Side-chain changes in a minibinder against a Campylobacter DUF4435 protein

A protein surface that mixes charged, polar and aromatic groups poses a chemical problem: a binder must cover the greasy parts while replacing the hydrogen bonds that the polar parts had made with water. This site on a DUF4435 domain-containing protein from Campylobacter was such a surface, formed from helices and neighbouring loops. The binder was a helical chain of 67 residues.

Target sequence: MVIFVEGLNDEEFLKGYLDYLSTRFKKTINFKIIEVGRNKKLKSNKDIKKYKNDIREVEKVKIIFDADNDLEAARENIKEQLGDELFDKCEIFLIPNNKDRGNLETLIENIAKEECVLKCFDHYTECLKTLQEKNQNIKLPAKKSKVYAYNHSFGYKNGNENYIIDNRYFNLESEYLNPLKEFLLK

Starting binder sequence: VTPEEEEELPDLMLDMFGLYFKYGPESYSDEYKRVFNLMKTDPKAFRREMRRLKRLLKEYQELERKQ

Structure prediction before any mutation:
């Protein structure tokens, strides 16, 4: 199974989740995850170009990108980049659940076990918004900051771009993950 | 190996899932797949690795407790 994703955080999350599913269902899952950067770069990705040129030996290809603000726009962008022939051979999943708007952070926040820790970050962000009214130099946290702060609360010293999914602090059995689980196991 | 022994590996790896991401020296996937393959290719090595992994779980639990 070959999976194309937008960024390193998507890759790290999916590696961890597939490892969880492998052991949860008592089997080995063979997968390769290829990070392409932003969804605009799917067309120019060298591994996609190889796939496009070698139709006869096509493995099952999956594309897991963010839905962002509009699922149909996200799906159409993938179609424009791949062309109709390759698009019809690929399976597509739009984070968080192939239905709602959002991104990886949306998905991770919905499976976090310690919701109160996330609420503390929200209060901090609201405090900064108030201060920003008096001092426009104050910037609000980036999208990723909330998930990083969540992990730091449980002793992870890594503040970088890699997400760590620990099933003690993330509910990897959540029904919220069922659309993604079913997509990965089909 | 017996069917009961085959089920023991994934159960053990699942029990240490979060701890292995925190304390483990290698890829969780590579560790699981390597030991999984030993079930069929080298049952003696498989049983030795199972004892090692059980010891690792206890060590990781102790490291977590000291935090």
């Amino acid at each position: 199974m070959v999976i194309f994703v937008e960024g390193l955080n998507d890759e790290e999350f999916l590696k961890g989740y597939l490892d969880y599913l492998s052991t949860r269902f008592k089997k080995t899952i063979n997968f390769k995850i290829i990070e392409v950067g932003r969804n605009k770069k799917l067309k120019s990705n060298k591994d996609i170009k190889k796939y496009k040129n070698d139709i006869r030996e096509v493995e099952k290809v999956k594309i897991i990108f963010d839905a962002d603000n509009d699922l149909e726009a996200a799906r159409e962008n993938i179609k424009e980049q791949l062309g109709d022939e390759l698009f019809d051979k690929c399976e597509i999943f739009l984070i968080p659940n192939n239905k709602d708007r959002g991104n990886l952070e949306t998905l991770i926040e919905n499976i976090a076990k310690e919701e109160c820790v996330l609420k503390c970050f929200d209060h901090y962000t609201e405090c900064l918004k108030t201060l920003q009214e008096k001092n426009q130099n104050i910037k609000l946290p980036a999208k990723k900051s909330k998930v990083y702060a969540y992990n730091h609360s449980f002793g992870y010293k890594n503040g970088n771009e890699n997400y760590i999914i620990d099933n003690r602090y993330f509910n990897l059995e959540s029904e919220y993950l069922n659309p993604l689980k079913e997509f990965l196991l089909k | 190996v017996t069917p009961e022994e085959e089920e023991e590996l994934p159960d053990l790896m699942l029990d240490m899932f979060g701890l292995y991401f925190k304390y483990g020296p290698e890829s969780y996937s590579d560790e699981y797949k390597r030991v999984f393959n030993l079930m069929k290719t080298d049952p003696k090595a498989f049983r030795r690795e199972m004892r090692r992994l059980k010891r690792l779980l206890k060590e990781y639990q102790e490291l977590e407790r000291k935090q």

All structures and binding outcomes here were computed, with each judgement resting on a predicted interface and none on measurement. Each candidate carried one mutation and was compared with the reference, the best design up to that point.

1. Y28W enlarged a tyrosine in the binder's second helix that lay against target D19 and T23 and hydrogen-bonded to T23. The predicted verdict was a large loss, and the mutation was dropped. The candidate could not be placed reliably on the target. Tryptophan is bulkier and lacks the hydroxyl, so either crowding or the missing bond could have been responsible.

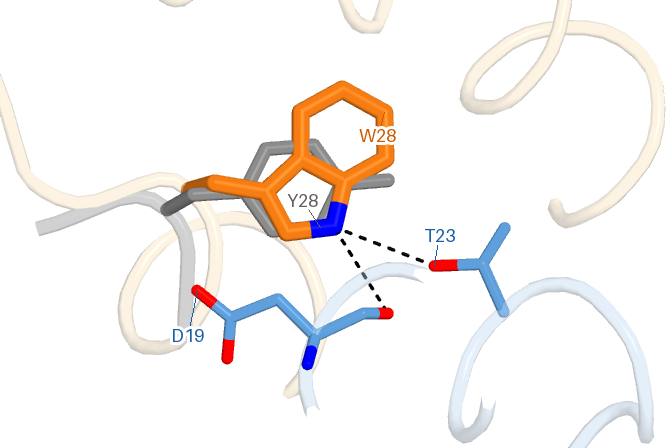
Y28W beside target D19 and T23, with the old side chain gray, the new one orange and target residues blue. Throughout, dashed lines are the polar contacts of just the one model drawn; a bond that most other predictions lack is treated as absent in the text.

2. Y32I replaced another second-helix tyrosine, which touched target S22, T23, K27 and T28 and hydrogen-bonded to the K27 backbone. The reference was predicted to remain by far the better binder. No dependable model of the complex emerged. A short, branched isoleucine probably could not cover the surface that the ring had spanned.

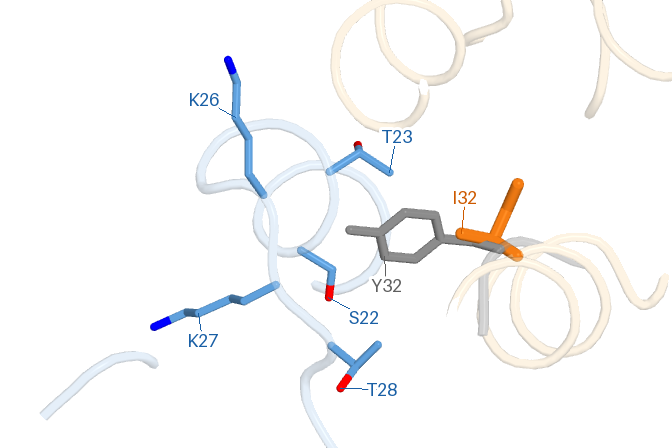
Y32I, laid onto the earlier design's pose, with target S22, T23, K26, K27 and T28.

3. F21R put a positive charge into the binder's first helix, where phenylalanine had rested on target G16. It appeared beneficial to predicted binding, and the candidate became the reference. The arginine formed a salt bridge with target D19, and binder L14 gained a backbone hydrogen bond to target N167. These polar pairings seemingly outweighed the contacts that binder E7, P10 and D11 lost with target T23 and K26.

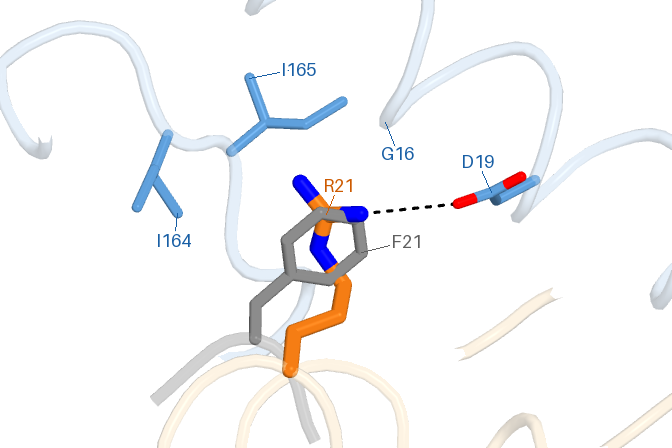
F21R with target G16, D19, I164 and I165.

4. F17H altered a first-helix phenylalanine surrounded by target G16, D19, Y20, N167 and L172. With it applied, modelled binding was reduced, so F17 stayed. Histidine hydrogen-bonded to the backbone of target G16 and I165 but gave up the other ring contacts. Elsewhere, despite some additions, binder L14 lost target R24, binder L19 lost target R168, and binder Y28 lost its bond to target T23. The new bonds apparently did not repay these losses.

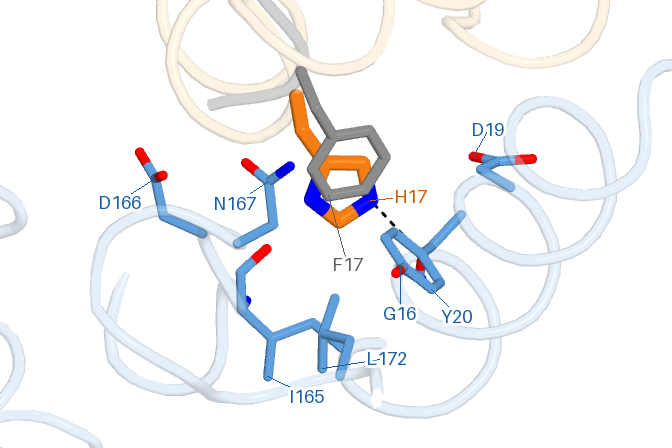
F17H among target G16, D19, Y20, I165, N167 and L172.

5. F17A cut the same phenylalanine, which bridged the target's helix and its N167 loop, back to a methyl group. The computed verdict was a large loss, and the reference stood. The candidate found no convincing position on the target. Removing the ring presumably left a gap at the centre of the interface.

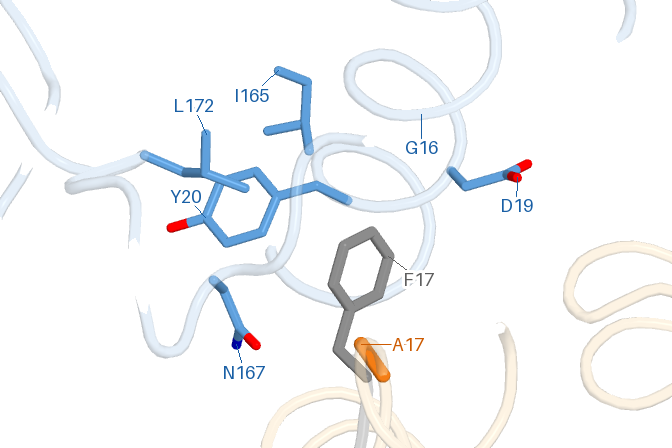
F17A among target G16, D19, Y20, I165, N167 and L172.

6. Y32F removed the hydroxyl from binder Y32, which in this reference touched only target T23. The candidate was predicted to roughly match the reference and was not adopted. Phenylalanine kept the T23 contact. Set beside the isoleucine result, this suggested that the aromatic ring mattered more than the hydroxyl, at least in this background.

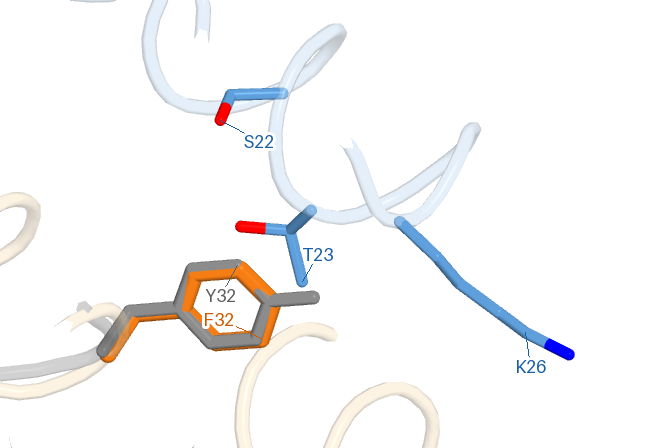
Y32F with target S22, T23 and K26.

7. L9F enlarged a first-helix leucine that had no lasting contact with the target. It appeared beneficial in the prediction and was carried forward alongside F21R. The phenylalanine made no lasting contact either. However, binder S29 regained a hydrogen bond to target D19, and binder Y32 now touched target S22 and bonded to its backbone, while F17 lost target L172. The effect was probably indirect, perhaps a change in how the binder's helices sat together.

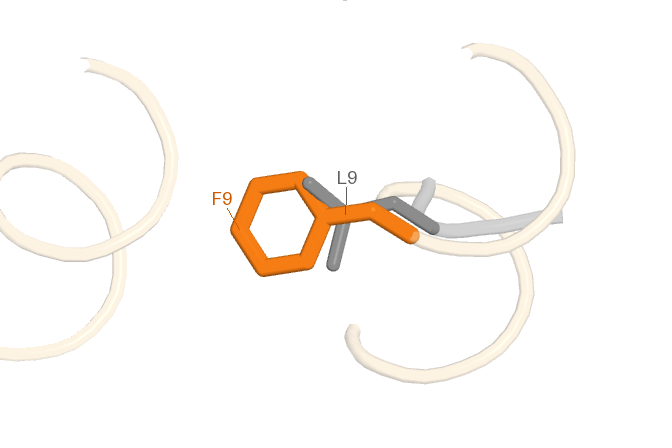
L9F, with no target residue close enough to be drawn.

8. F17H was tried on the reference containing F9, where binder F17 touched target D19, Y20 and N167. Predicted binding was about maintained, and the reference was kept. Histidine again bonded to the backbone of target G16 and I165, but now preserved contact with Y20 and N167. Binder R21 drew against target G16, D19 and I164, though binder L14 lost target R24. Keeping more of the ring's contacts may explain why histidine was tolerated this time.

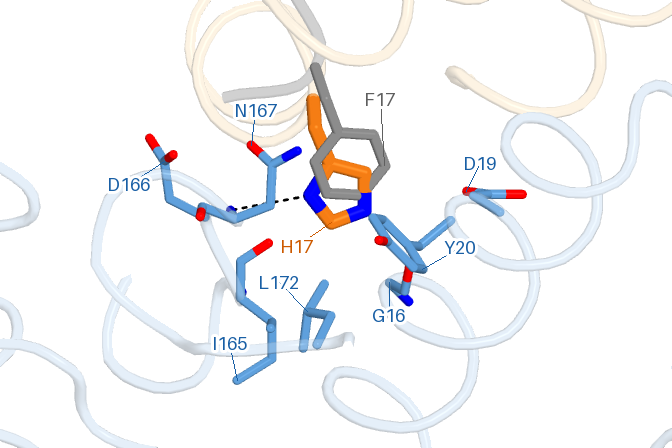
F17H in the F9 background, among target G16, D19, Y20, I165 and N167.

9. P10F replaced a first-helix proline that lay against target K26. The predicted verdict was a gain, and this candidate became the reference. Phenylalanine touched the same lysine, while binder K33 lost target T28 and binder K22 came near the like-charged target R168. These changes did not explain the gain. The ring may have covered the lysine's hydrocarbon stem better, or removing proline may have steadied the helix.

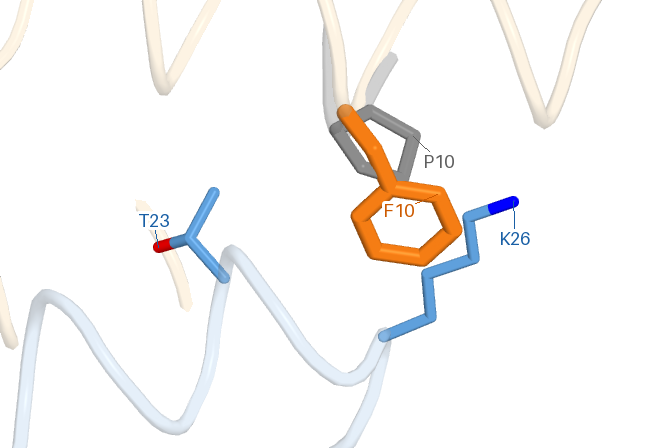
P10F with target T23 and K26.

10. D15A removed a negative charge from the binder's first helix, at a position with no persistent target contact. The candidate was expected to bind about as well as the reference, which stayed. Alanine also made no persistent contact, and the backbone bond from binder L14 to target N167 disappeared. Neither that bond nor the charge seemed decisive alone.

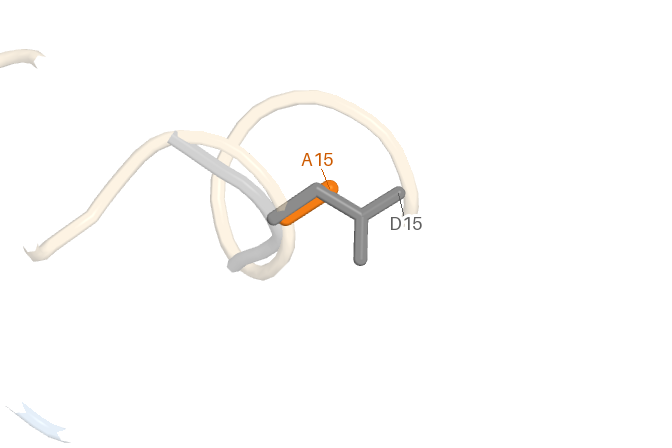
D15A, with no target residue near enough to be shown.

11. F17H was tested with both F9 and F10 present, where binder F17 touched target G16, D19, Y20 and N167. It appeared inconsequential for predicted binding and was not retained. Histidine made the same backbone bonds and kept Y20 and N167, while binder Y32 gained contact with target T28. Hydrogen bonding plausibly compensated for the smaller hydrophobic surface without exceeding it.

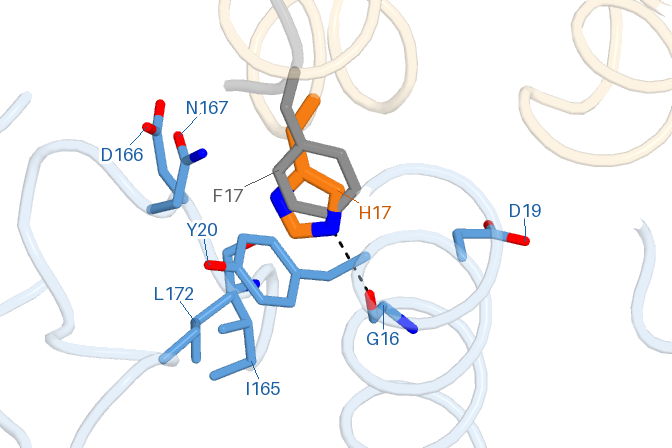
F17H in the F9 and F10 background, among target G16, D19, Y20, I165 and N167.

12. L19Y placed a ring where a first-helix leucine of the binder leaned on target R168. Modelled binding was essentially maintained, and leucine was kept. Tyrosine touched the same arginine, but the salt bridge between binder R21 and target D19 was lost. Aromatic rings can interact favourably with arginine, so a local benefit may have offset that loss, although the contacts did not establish this.

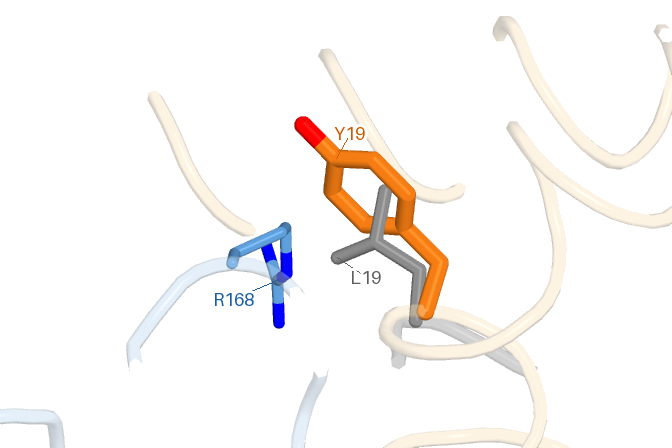
L19Y with target R168.

13. R21I replaced the binder arginine that formed a salt bridge with target D19 and hydrogen-bonded to the backbone of target I165. The computed verdict was a loss, and R21 stayed. Isoleucine only grazed target Y156, I164 and I165. Binder L14 also lost its bond to target N167, and binder F17 lost target G16. Since arginine had outperformed phenylalanine too, this position seemed to favour a long, charged hydrogen-bond donor over a hydrophobic group.

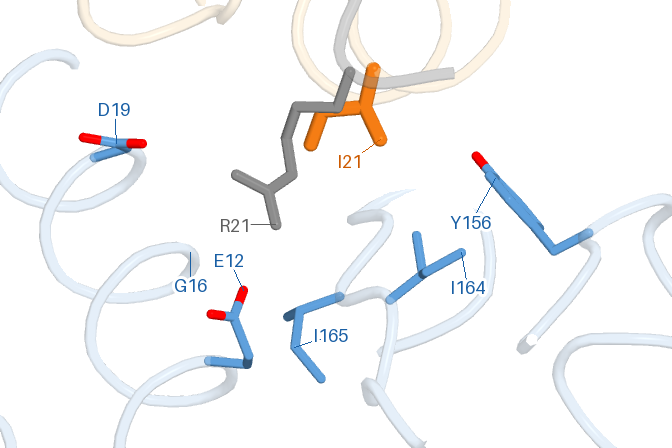
R21I with target G16, D19, Y156, I164 and I165.

14. Y32M substituted a flexible chain for binder Y32, which now lay along target S22, T23 and K27 and bonded to the backbone of S22 and K27. The reference was predicted to remain much the better binder. Methionine touched only T23, and binder F36 lost target K27 and T28. Phenylalanine had earlier been tolerated with just the T23 contact, so the missing ring, perhaps as a support for F36, was a likelier cause than the missing hydroxyl alone.

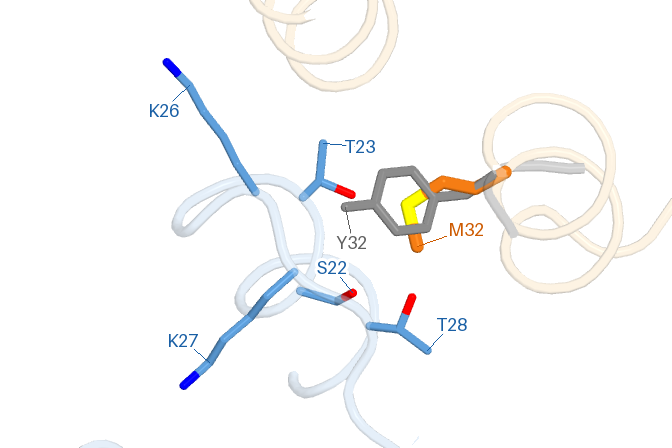
Y32M with target S22, T23, K26, K27 and T28.

15. F36H changed a second-helix phenylalanine that covered target K27 and T28. It appeared detrimental to predicted binding and was dropped. Histidine merely brushed target K26, K27 and T28, although binder K33 regained contact with T28. The smaller, more polar ring probably covered this loop less well, and it found no compensating hydrogen bond.

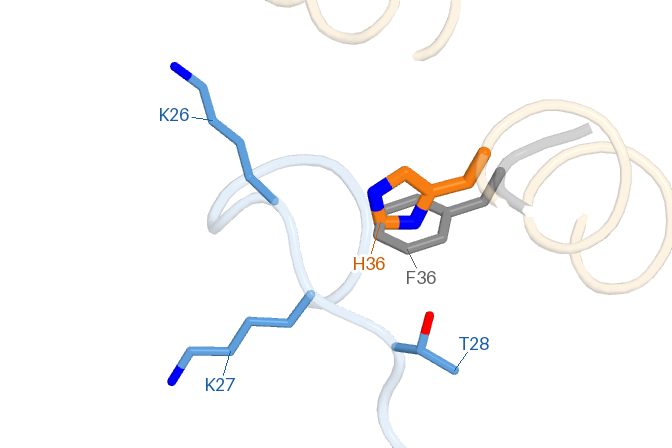
F36H with target K26, K27 and T28.

The best design was the ninth candidate, which combined F21R, L9F and P10F. Its interface was modelled with confidence, and its predicted binding was far better than that of the starting design.

Final binder sequence: VTPEEEEEFFDLMLDMFGLYRKYGPESYSDEYKRVFNLMKTDPKAFRREMRRLKRLLKEYQELERKQ

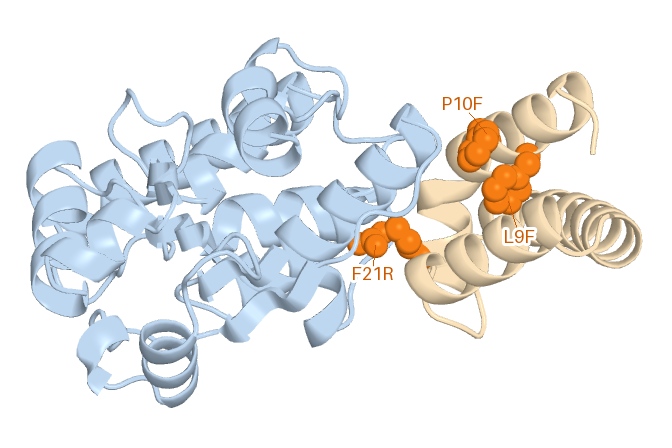
The final complex, with the target pale blue, the binder pale orange and side chains that differ from the start as orange spheres.

For this target, the predictions favoured a set of aromatic side chains joined by well-placed polar groups. Binder position 17 needed a ring near target G16, Y20 and N167: phenylalanine served throughout, and histidine matched it only in the later backgrounds. Position 21 did best as arginine, within reach of target D19 and the I165 backbone. Along the target surface from D19 to T28, the preferred binder residues were tyrosine at 28, an aromatic ring at 32 and phenylalanine at 36. Phenylalanine was also favoured at binder position 10, beside target K26, and at 9, outside the contact surface, while positions 15 and 19 tolerated the one change tried at each.

The predictions weighed most heavily against alanine at binder position 17, tryptophan at 28, and isoleucine or methionine at 32. They also disfavoured a hydrophobic residue at 21 and histidine at 36.